Mutations at the interface of a nanobody and a chagasin domain protein

The target was the proteinase inhibitor I42 chagasin domain-containing protein from Amycolatopsis.

Target sequence: MRVITLEADGAAADVAPGERLELRLPENAGTGYQWVLDGPEPPLRVVEETLHPVADRAGGTGEHRFVLHADAPGETTLVARHARPWAPESELRRFRLTVRVR

Starting nanobody (VHH), numbered sequentially like the target: AVQLQASGGGFVQPGGSLRLSCAASGFSLSNIDMGWFRQAPGKEREFVSAIHWSIDYTYYADSVKGRFTISRDNSKNTVYLQMNSLRAEDTATYYCAAIRLFRSASSPPNDYWGQGTQVTVSS

Predicted starting complex, target first:
Amino acid sequence: MRVITLEADGAAADVAPGERLELRLPENAGTGYQWVLDGPEPPLRVVEETLHPVADRAGGTGEHRFVLHADAPGETTLVARHARPWAPESELRRFRLTVRVR
Amino acid sequence: AVQLQASGGGFVQPGGSLRLSCAASGFSLSNIDMGWFRQAPGKEREFVSAIHWSIDYTYYADSVKGRFTISRDNSKNTVYLQMNSLRAEDTATYYCAAIRLFRSASSPPNDYWGQGTQVTVSS
């Protein structure tokens, strides 16, 4: 499984078919701001989505995690928006990653 | 097929209470942010309340904080809106929505809306 963080914004990643990616983005769910994934297009699909508080660090920010599976060879752009899901105009930031499955 | 059915609206006096229900079919609520919106005649649809998909965080428009409570029962695949201390300005058609769905390979649904239920607050 390949771990991707906010530092990869604007970059590209190479993965093999059948490989998984885990996108880890910082988030404080108490504010209502969440990372919302624009529906990844094939060959990627979301297989898991979880919120992980950083309970091991006092005062830390939680983490929104998406696990994606690469089904077949191809290329797509993975986009996530940091916004309140009910108010898309509230968007604070975007994350963008080109994913190449080969 | 995905369906949302909102119910529980009615006529109520100012200061009264109503409980709205939104039953979901064709998908599980356990991975979906659910919300309530309302629209009065001649006005734009406005956000009322939302509940987080993973944890018990709840969110409210300022105009309803302290009066309305959103909840969910995943075993019944249903979301509720308890509305207390109702005012004339709460009169609207209330809609529930699935705010976030897992996307299909061929289409990215942003929102999915149920049919509305009318709430009328009048003396």
């Amino acid at each position: 499984m390949r771990v991707i963080t906010l530092e990869a914004d604007g970059a590209a990643a190479d993965v093999a078919p059948g490989e998984r990616l885990e996108l880890r983005l910082p988030e404080n769910a108490g504010t209502g701001y969440q990372w919302v994934l624009d529906g990844p297009e094939p060959p990627l699909r979301v297989v898991e989505e979880t919120l992980h508080p950083v309970a091991d660090r006092a005062g830390g920010t939680g983490e929104h995690r998406f696990v994606l599976h690469a089904d077949a060879p191809g290329e797509t752009t993975l986009v996530a928006r940091h916004a309140r899901p009910w108010a898309p105009e509230s968007e604070l930031r975007r994350f963008r990653l080109t994913v190449r499955v080969r | 097929a995905v369906q949302l059915q909102a119910s529980g609206g009615g006529f109520v006096q100012p200061g009264g209470s109503l409980r709205l229900s939104c039953a979901a079919s064709g998908f599980s609520l356990s991975n979906i942010d659910m919300g309530w919106f309302r629209q009065a005649p001649g006005k734009e649809r406005e956000f009322v309340s939302a509940i987080h998909w993973s944890i018990d965080y709840t969110y409210y428009a300022d105009s309803v904080k302290g009066r309305f409570t959103i909840s969910r029962d995943n075993s019944k695949n249903t979301v509720y809106l308890q509305m207390n201390s109702l005012r004339a300005e709460d009169t609207a058609t209330y809609y529930c929505a699935a705010i976030r769905l897992f996307r299909s390979a061929s289409s990215p649904p942003n929102d999915y809306w149920g049919q509305g239920t009318q709430v009328t607050v009048s003396s």

All structures and changes in binding described here were computed, and none was measured.

The first variant changed the nanobody's Tyr57 to Leu and Tyr59 to Ala, both in CDR2, and predicted affinity fell. Tyr57 had rested on target Ala29 and Gly30, while Tyr59 had hydrogen-bonded to the Ala29 backbone and touched target Gly32 and Trp86. The variant could not be placed reliably, perhaps because the smaller side chains no longer held this target loop. The starting design remained the current lead.

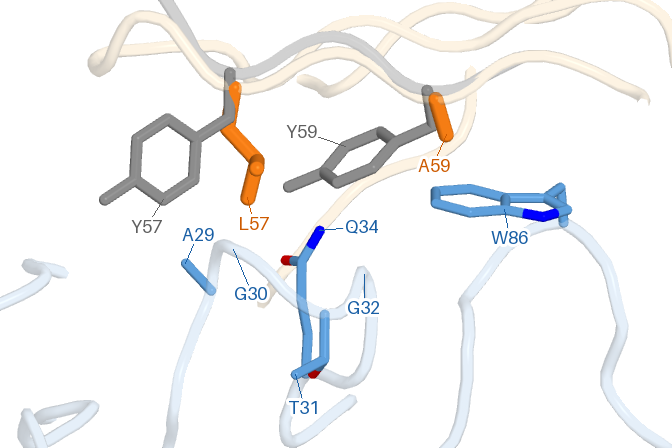
Tyr57 to Leu and Tyr59 to Ala, laid onto the earlier pose near target Ala29, Gly30, Gly32 and Trp86, with old side chains gray, new ones orange and target residues blue. Throughout, dashed lines are the polar contacts of just the one model drawn; the description keeps to bonds found in a majority of the models.

Mutating Ile99 to Pro and Arg100 to Thr in CDR3 also lowered predicted affinity. Ile99 had lain against target Pro85 and Trp86, whereas Arg100 had only grazed target Val36. No dependable complex emerged, although proline may have distorted the loop beside a useful hydrophobic contact.

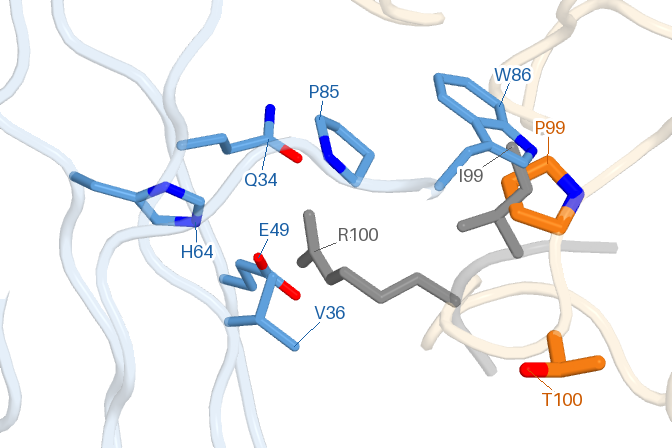
Ile99 to Pro and Arg100 to Thr, with target Val36, Pro85 and Trp86.

With Ile99 to Phe and Ala105 to Ser in CDR3, predicted affinity rose, and the variant became the current lead. Phe99 kept the contacts with target Pro85 and Trp86, whose rings plausibly suited a broad aromatic face. Ser105 reached target Pro42, where alanine had found no stable partner, and nanobody Arg103 gained a main-chain hydrogen bond with target Gly39. Either mutation could have contributed.

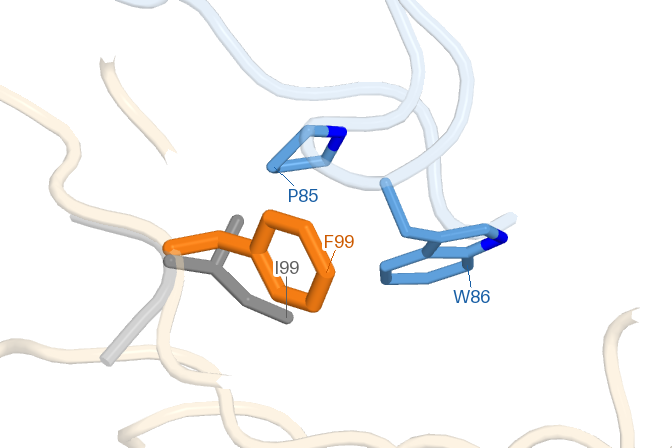
Ile99 to Phe beside target Pro85 and Trp86.

The next variant combined Phe99 to Ile with Ser105 to Arg, and its predicted affinity fell. Ile99 still met target Pro85 and Trp86, but Arg105 made no lasting contact. Elsewhere, the new bond to target Gly39 disappeared, and nanobody Trp53 and Phe102 left target His64 and Leu37, respectively. Since both positions changed again, their effects remained inseparable.

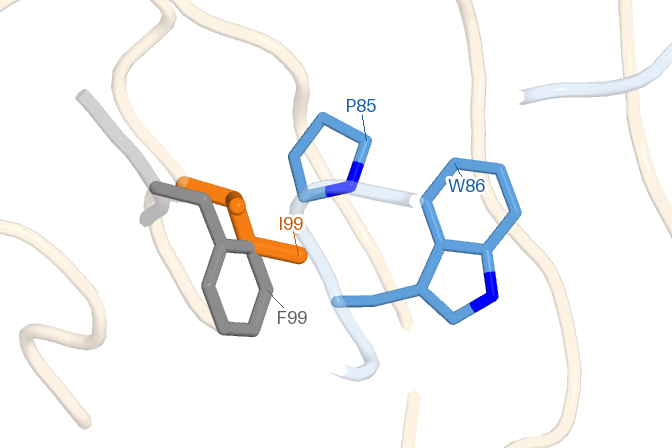
Phe99 to Ile beside target Pro85 and Trp86.

Asp33 to Leu in CDR1, together with His52 to Arg in CDR2, raised predicted affinity sharply, and both were carried forward. Leu33 exchanged a hydrogen bond to target Gln34 for packing against Gln34 and Pro85. Arg52 bonded to Gln34 as histidine had, and its longer, positive side chain added a salt bridge to target Glu49. The nanobody shifted: its Trp53 released Gln34 and Glu49, its Tyr59 bonded to Gln34, and its Arg103 paired backbones with target Leu37. The gain probably reflected this wider rearrangement as well as the new side chains.

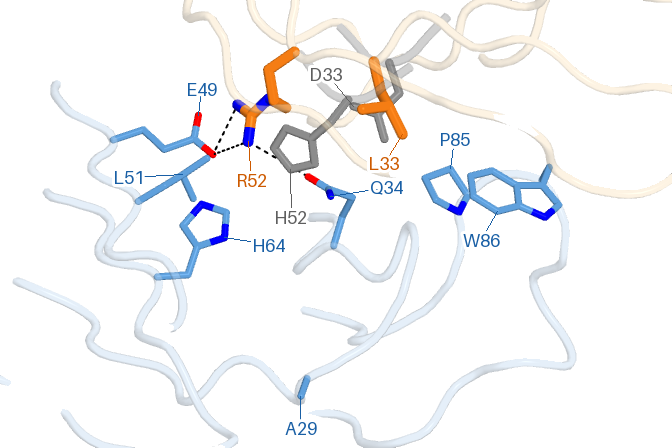
Asp33 to Leu and His52 to Arg, with target Gln34, Glu49 and Pro85.

A variant carrying Leu33 to Ile, Tyr59 to Thr and Leu101 to Asp fell far below the current lead in predicted affinity. All three positions lost contact with target Gln34. Asp101, in CDR3, preserved the backbone bond to target Leu37 but brought a negative charge close to target Glu49, so repulsion may have compounded the lost packing.

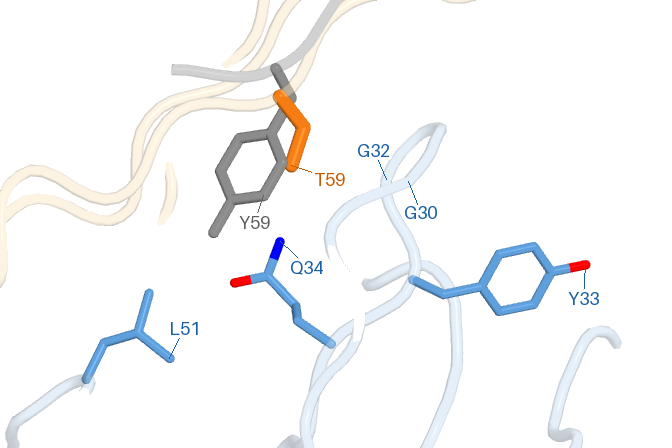
Tyr59 to Thr near target Gly32 and Gln34.

Changing Tyr59 to Arg and Arg103 to Trp caused a large fall in predicted affinity. Arg59 formed a salt bridge with target Glu27 and a hydrogen bond to the Asn28 backbone, but neither it nor nanobody Arg52 now bonded to target Gln34. Trp103 kept the main-chain bond to target Gly39 and lost that to Leu37. The new contacts apparently could not replace those at Gln34 and along the target strand.

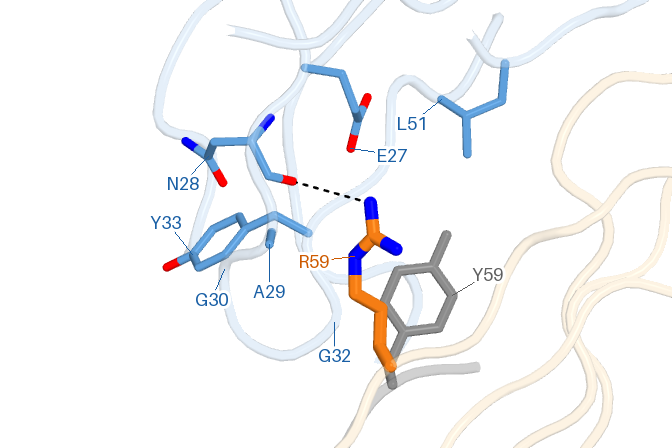
Tyr59 to Arg near target Glu27, Asn28 and Ala29.

When Leu33 to Val was paired with Phe102 to Arg in CDR3, predicted affinity dropped. The shorter Val33 touched target Pro85 and Trp86 but not Gln34, which also lost its bond to nanobody Tyr59. Phe102 had covered a hydrophobic patch of target Leu37, Val46 and Phe66. Arginine retained only Val46, and its new salt bridge to target Glu49 seemingly did not offset the combined losses.

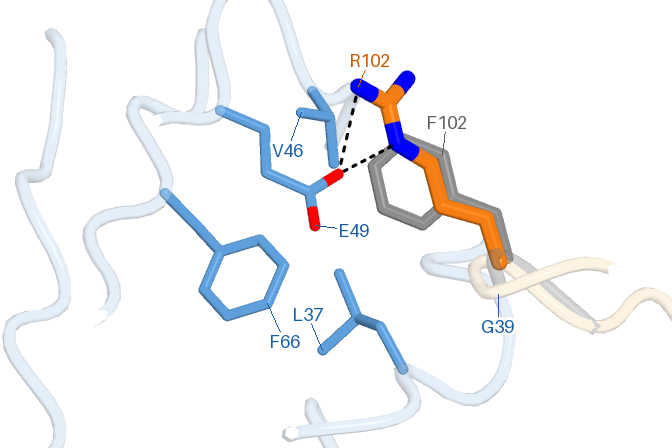
Phe102 to Arg among target Leu37, Val46, Glu49 and Phe66.

The mutations Tyr57 to Thr, Ser104 to Thr and Asn110 to Tyr increased predicted affinity and entered the current lead. Tyr57 had by now lain on target Leu51 and Pro53, and threonine kept only Leu51. Its CDR2 neighbours engaged more closely, however: Arg52 touched target His64, while Ser54 bonded to target Glu49 and Ile55 packed against it. A smaller residue at 57 may have let the loop settle. In CDR3, Thr104 gained contact with target Gly39, while position 110 still had no regular partner.

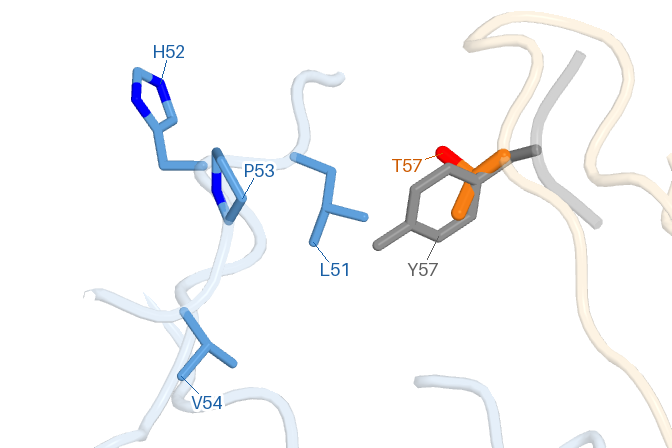
Tyr57 to Thr beside target Leu51 and Pro53.

Introducing Leu33 to Asn, Tyr59 to Glu and Arg103 to Met sent predicted affinity steeply down. In the current lead, Leu33 and Tyr59 both contacted target Gln34, and Arg103 lay on target Val36 while bonding to the backbone at Leu37, Gly39 and Pro85. The variant's placement was uncertain, so poorer packing by the polar residues at 33 and 59 was only one possible cause.

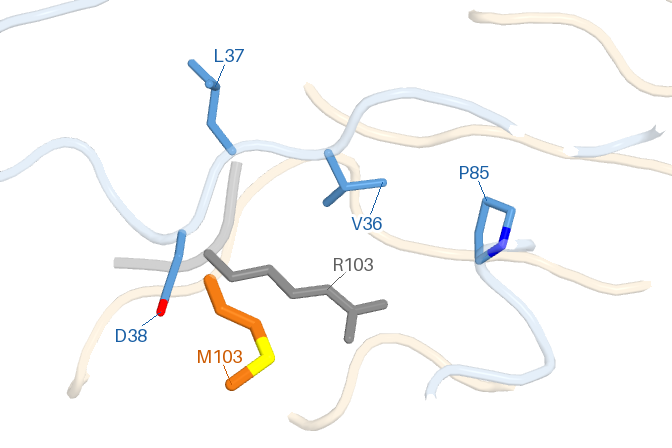
Arg103 to Met, with target Val36, Leu37, Asp38 and Pro85.

After Ile55 to Asn and Leu101 to Phe, predicted affinity declined. Asn55 gave up packing on target Glu49 and merely brushed Leu51. Phe101 kept its backbone bond to target Leu37 and reached Glu49, His64 and Phe66, but left Pro85. The nanobody moved, separating its Leu33 from target Gln34 and its Arg52 from target His64. The larger ring may have won its contacts at the expense of the surrounding fit.

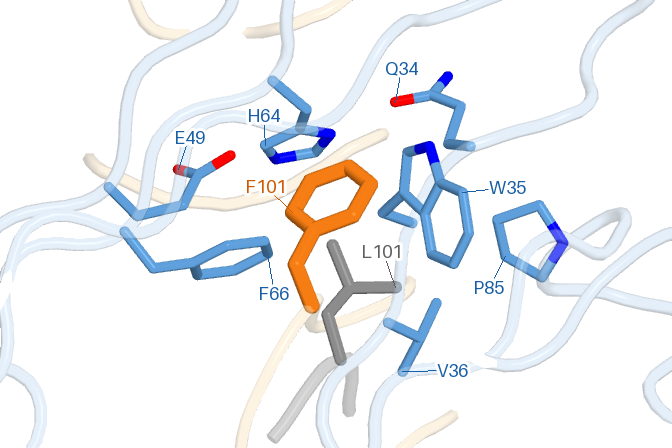
Leu101 to Phe among target Gln34, Glu49, His64, Phe66 and Pro85.

Ser54 to Gly with Phe99 to Ser lowered predicted affinity greatly. These mutations removed the hydroxyl that had bonded to target Glu49 and the ring that had covered target Pro85 and Trp86. No reliable binding arrangement was found, consistent with weakening two separate points of attachment at once.

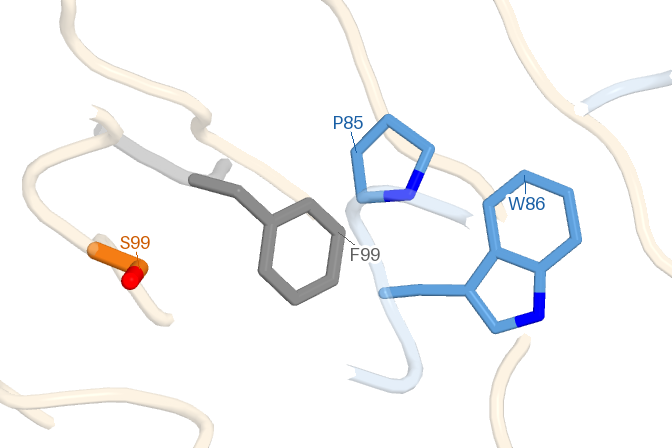
Phe99 to Ser beside target Pro85 and Trp86.

For Ser54 to Asp with Leu101 to Arg, the fall in predicted affinity was again large. The modelled complex was too uncertain to show new contacts. Aspartate would presumably be repelled by target Glu49, the former partner of Ser54, while arginine put a long, charged side chain where leucine had fitted against target Gln34 and Pro85.

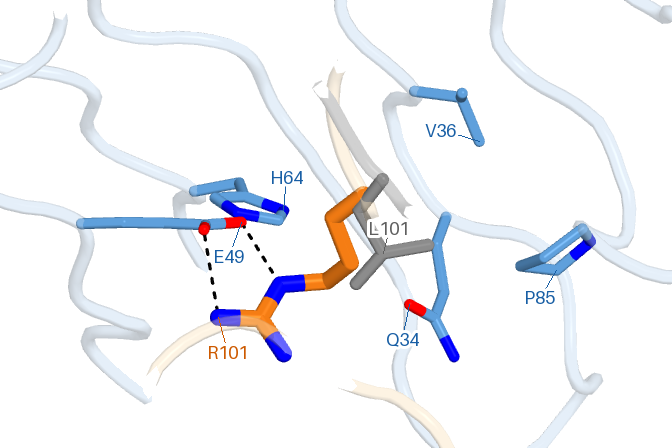
Leu101 to Arg near target Gln34, Glu49 and Pro85.

Another variant joined Arg52 to Tyr with Phe102 to Arg, and predicted affinity fell sharply. Tyrosine could not reproduce the salt bridge to target Glu49, and arginine was probably a poor match for the hydrophobic target residues Leu37, Val46 and Phe66. Both explanations rested on the old contacts, since the variant had no well-defined position on the target.

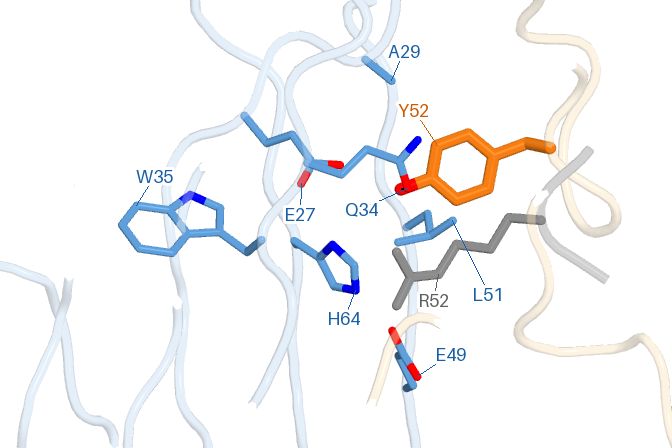
Arg52 to Tyr near target Gln34, Glu49 and His64.

Within CDR3, Phe99 to Leu, Leu101 to Phe and Phe102 to Val together produced a steep drop in predicted affinity. Leu99 lost target Trp86, Phe101 traded target Pro85 for His64, and Val102 no longer reached target Leu37. The nanobody shifted, and its Arg52 lost the salt bridge to target Glu49. All three residues were still hydrophobic, which suggested that size and shape mattered too.

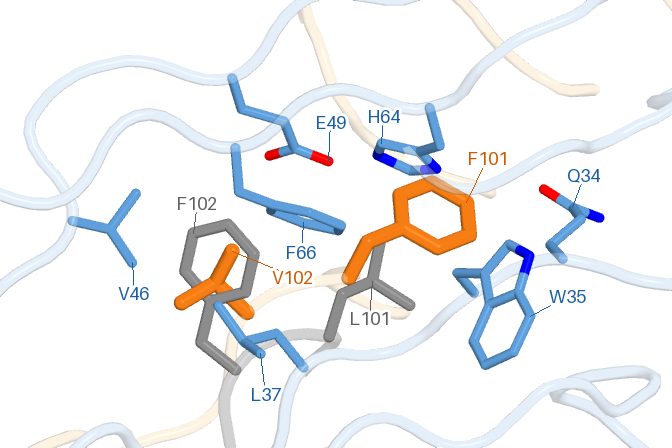
Leu101 to Phe and Phe102 to Val, with target Gln34, Leu37, Val46, His64 and Phe66.

With Phe102 to Ile and Asp111 to Glu in CDR3, predicted affinity rose, making this variant the current lead. The contacts did not readily explain why. Ile102 kept target Val46 but lost Leu37 and Phe66, and Glu111, like aspartate, only skimmed target Pro85. Nanobody Asn31 gained a hydrogen bond to target Glu49 as Ser54 lost its own.

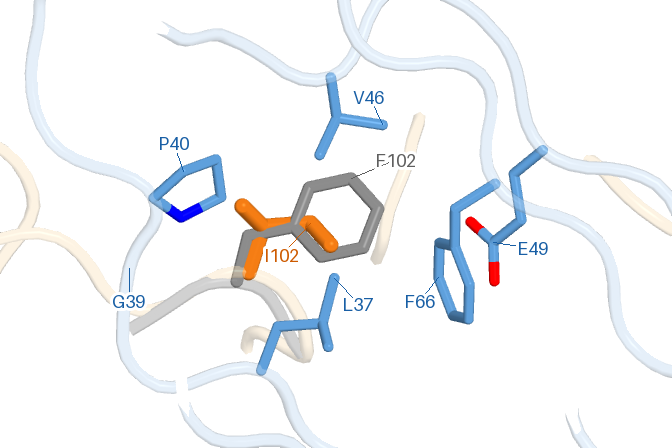
Phe102 to Ile among target Leu37, Val46 and Phe66.

Mutating Arg103 to Phe and Ser105 to Lys reduced predicted affinity. Phe103 preserved the backbone bonds to target Leu37 and Gly39 and removed a positive charge near target Arg81, which might have been expected to help. However, Lys105 lacked the side-chain hydrogen bond that serine had by now formed with target Glu41, and nanobody Thr104 slipped off Gly39. These losses may have outweighed any relief of repulsion.

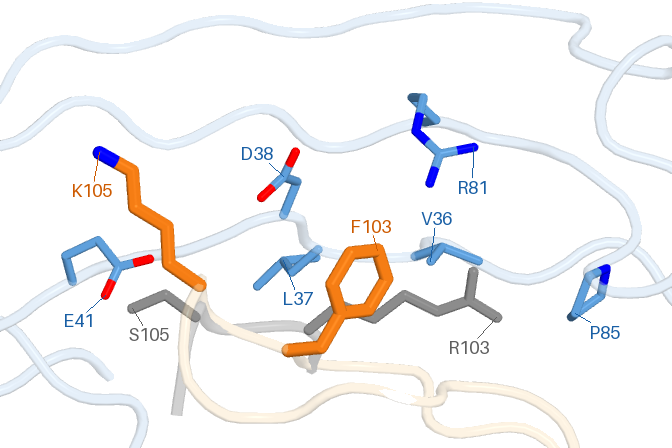
Arg103 to Phe and Ser105 to Lys, with target Val36, Asp38, Glu41 and Arg81.

Arg52 to Asp, accompanied by Glu111 to Asp, brought predicted affinity down. Position 52 lost its contacts with target Gln34, and its salt bridge to target Glu49 gave way to neighbouring negative charges. Position 111 lost only a marginal contact, so the charge reversal was the likelier cause, although it was not tested alone.

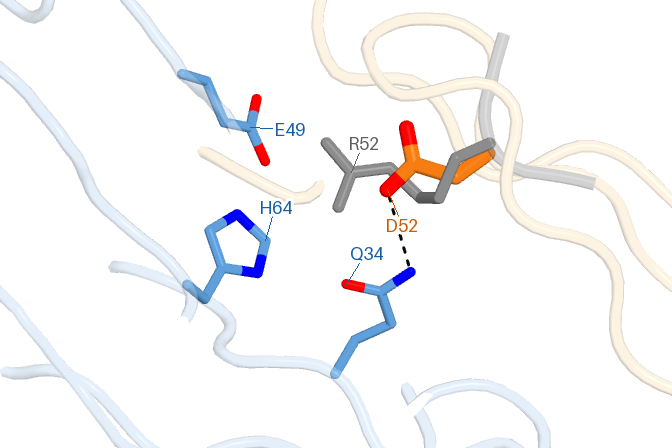
Arg52 to Asp near target Gln34, Glu49 and His64.

In a variant with Ser28 to Thr in CDR1 and Ile102 to Arg, predicted affinity fell. Neither residue at 28 engaged the target consistently. Arg102 kept contact with target Val46 and added a salt bridge to Glu49, so the contacts alone did not account for the fall. The cost of drawing a charged group out of water beside a hydrophobic patch would fit all three variants containing Arg102.

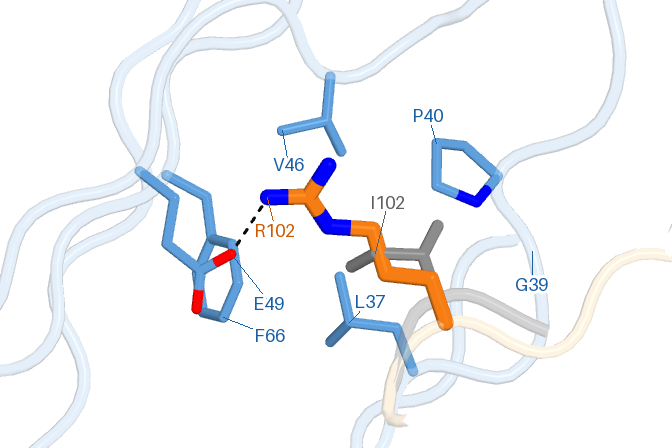
Ile102 to Arg among target Leu37, Val46, Glu49 and Phe66.

The best design overall was the variant that introduced Ile102 and Glu111, with a confidently modelled interface and a predicted affinity far above that of the start. It also carried Leu33, Arg52, Thr57, Phe99, Thr104, Ser105 and Tyr110 from earlier variants.

Final sequence: AVQLQASGGGFVQPGGSLRLSCAASGFSLSNILMGWFRQAPGKEREFVSAIRWSIDTTYYADSVKGRFTISRDNSKNTVYLQMNSLRAEDTATYYCAAFRLIRTSSSPPYEYWGQGTQVTVSS

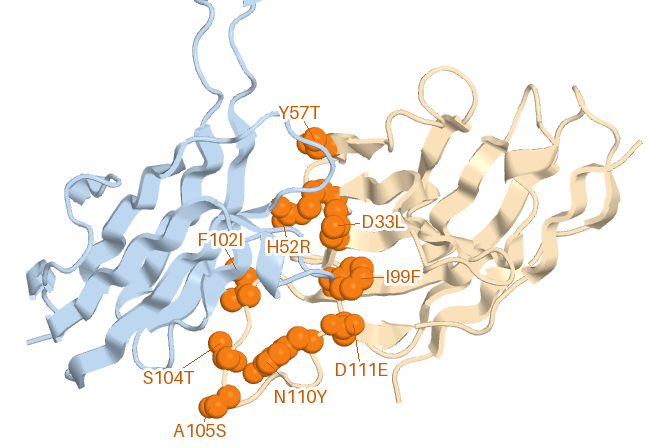
The final complex, with the target pale blue, the nanobody pale orange and side chains that differ from the start as orange spheres.

Taken together, the predictions favored a binder that surrounded target Gln34 and complemented the charge of target Glu49. Arginine at nanobody position 52 served both purposes, supported at Gln34 by leucine at 33 and tyrosine at 59, and at Glu49 by Asn31 and Ile55. Target Pro85 and Trp86 appeared best served by an aromatic residue at 99, with the nanobody's framework Phe37 and Phe47 also against Trp86. A small threonine at 57 sufficed beside target Leu51.

Along CDR3, the favored arrangement paired the backbone of residues 101 and 103 with target Leu37 and Gly39. It placed leucine at 101, a hydrophobic isoleucine at 102 against target Val46, and a small hydrogen-bonding serine at 105 beside target Glu41. Because mutations always came in groups, each preference remained an inference. The predictions disfavored variants with acidic residues at nanobody positions 52, 54 or 101 near target Glu49, smaller residues at 59 or 99, phenylalanine at 101, or arginine at 102, even when it formed a salt bridge.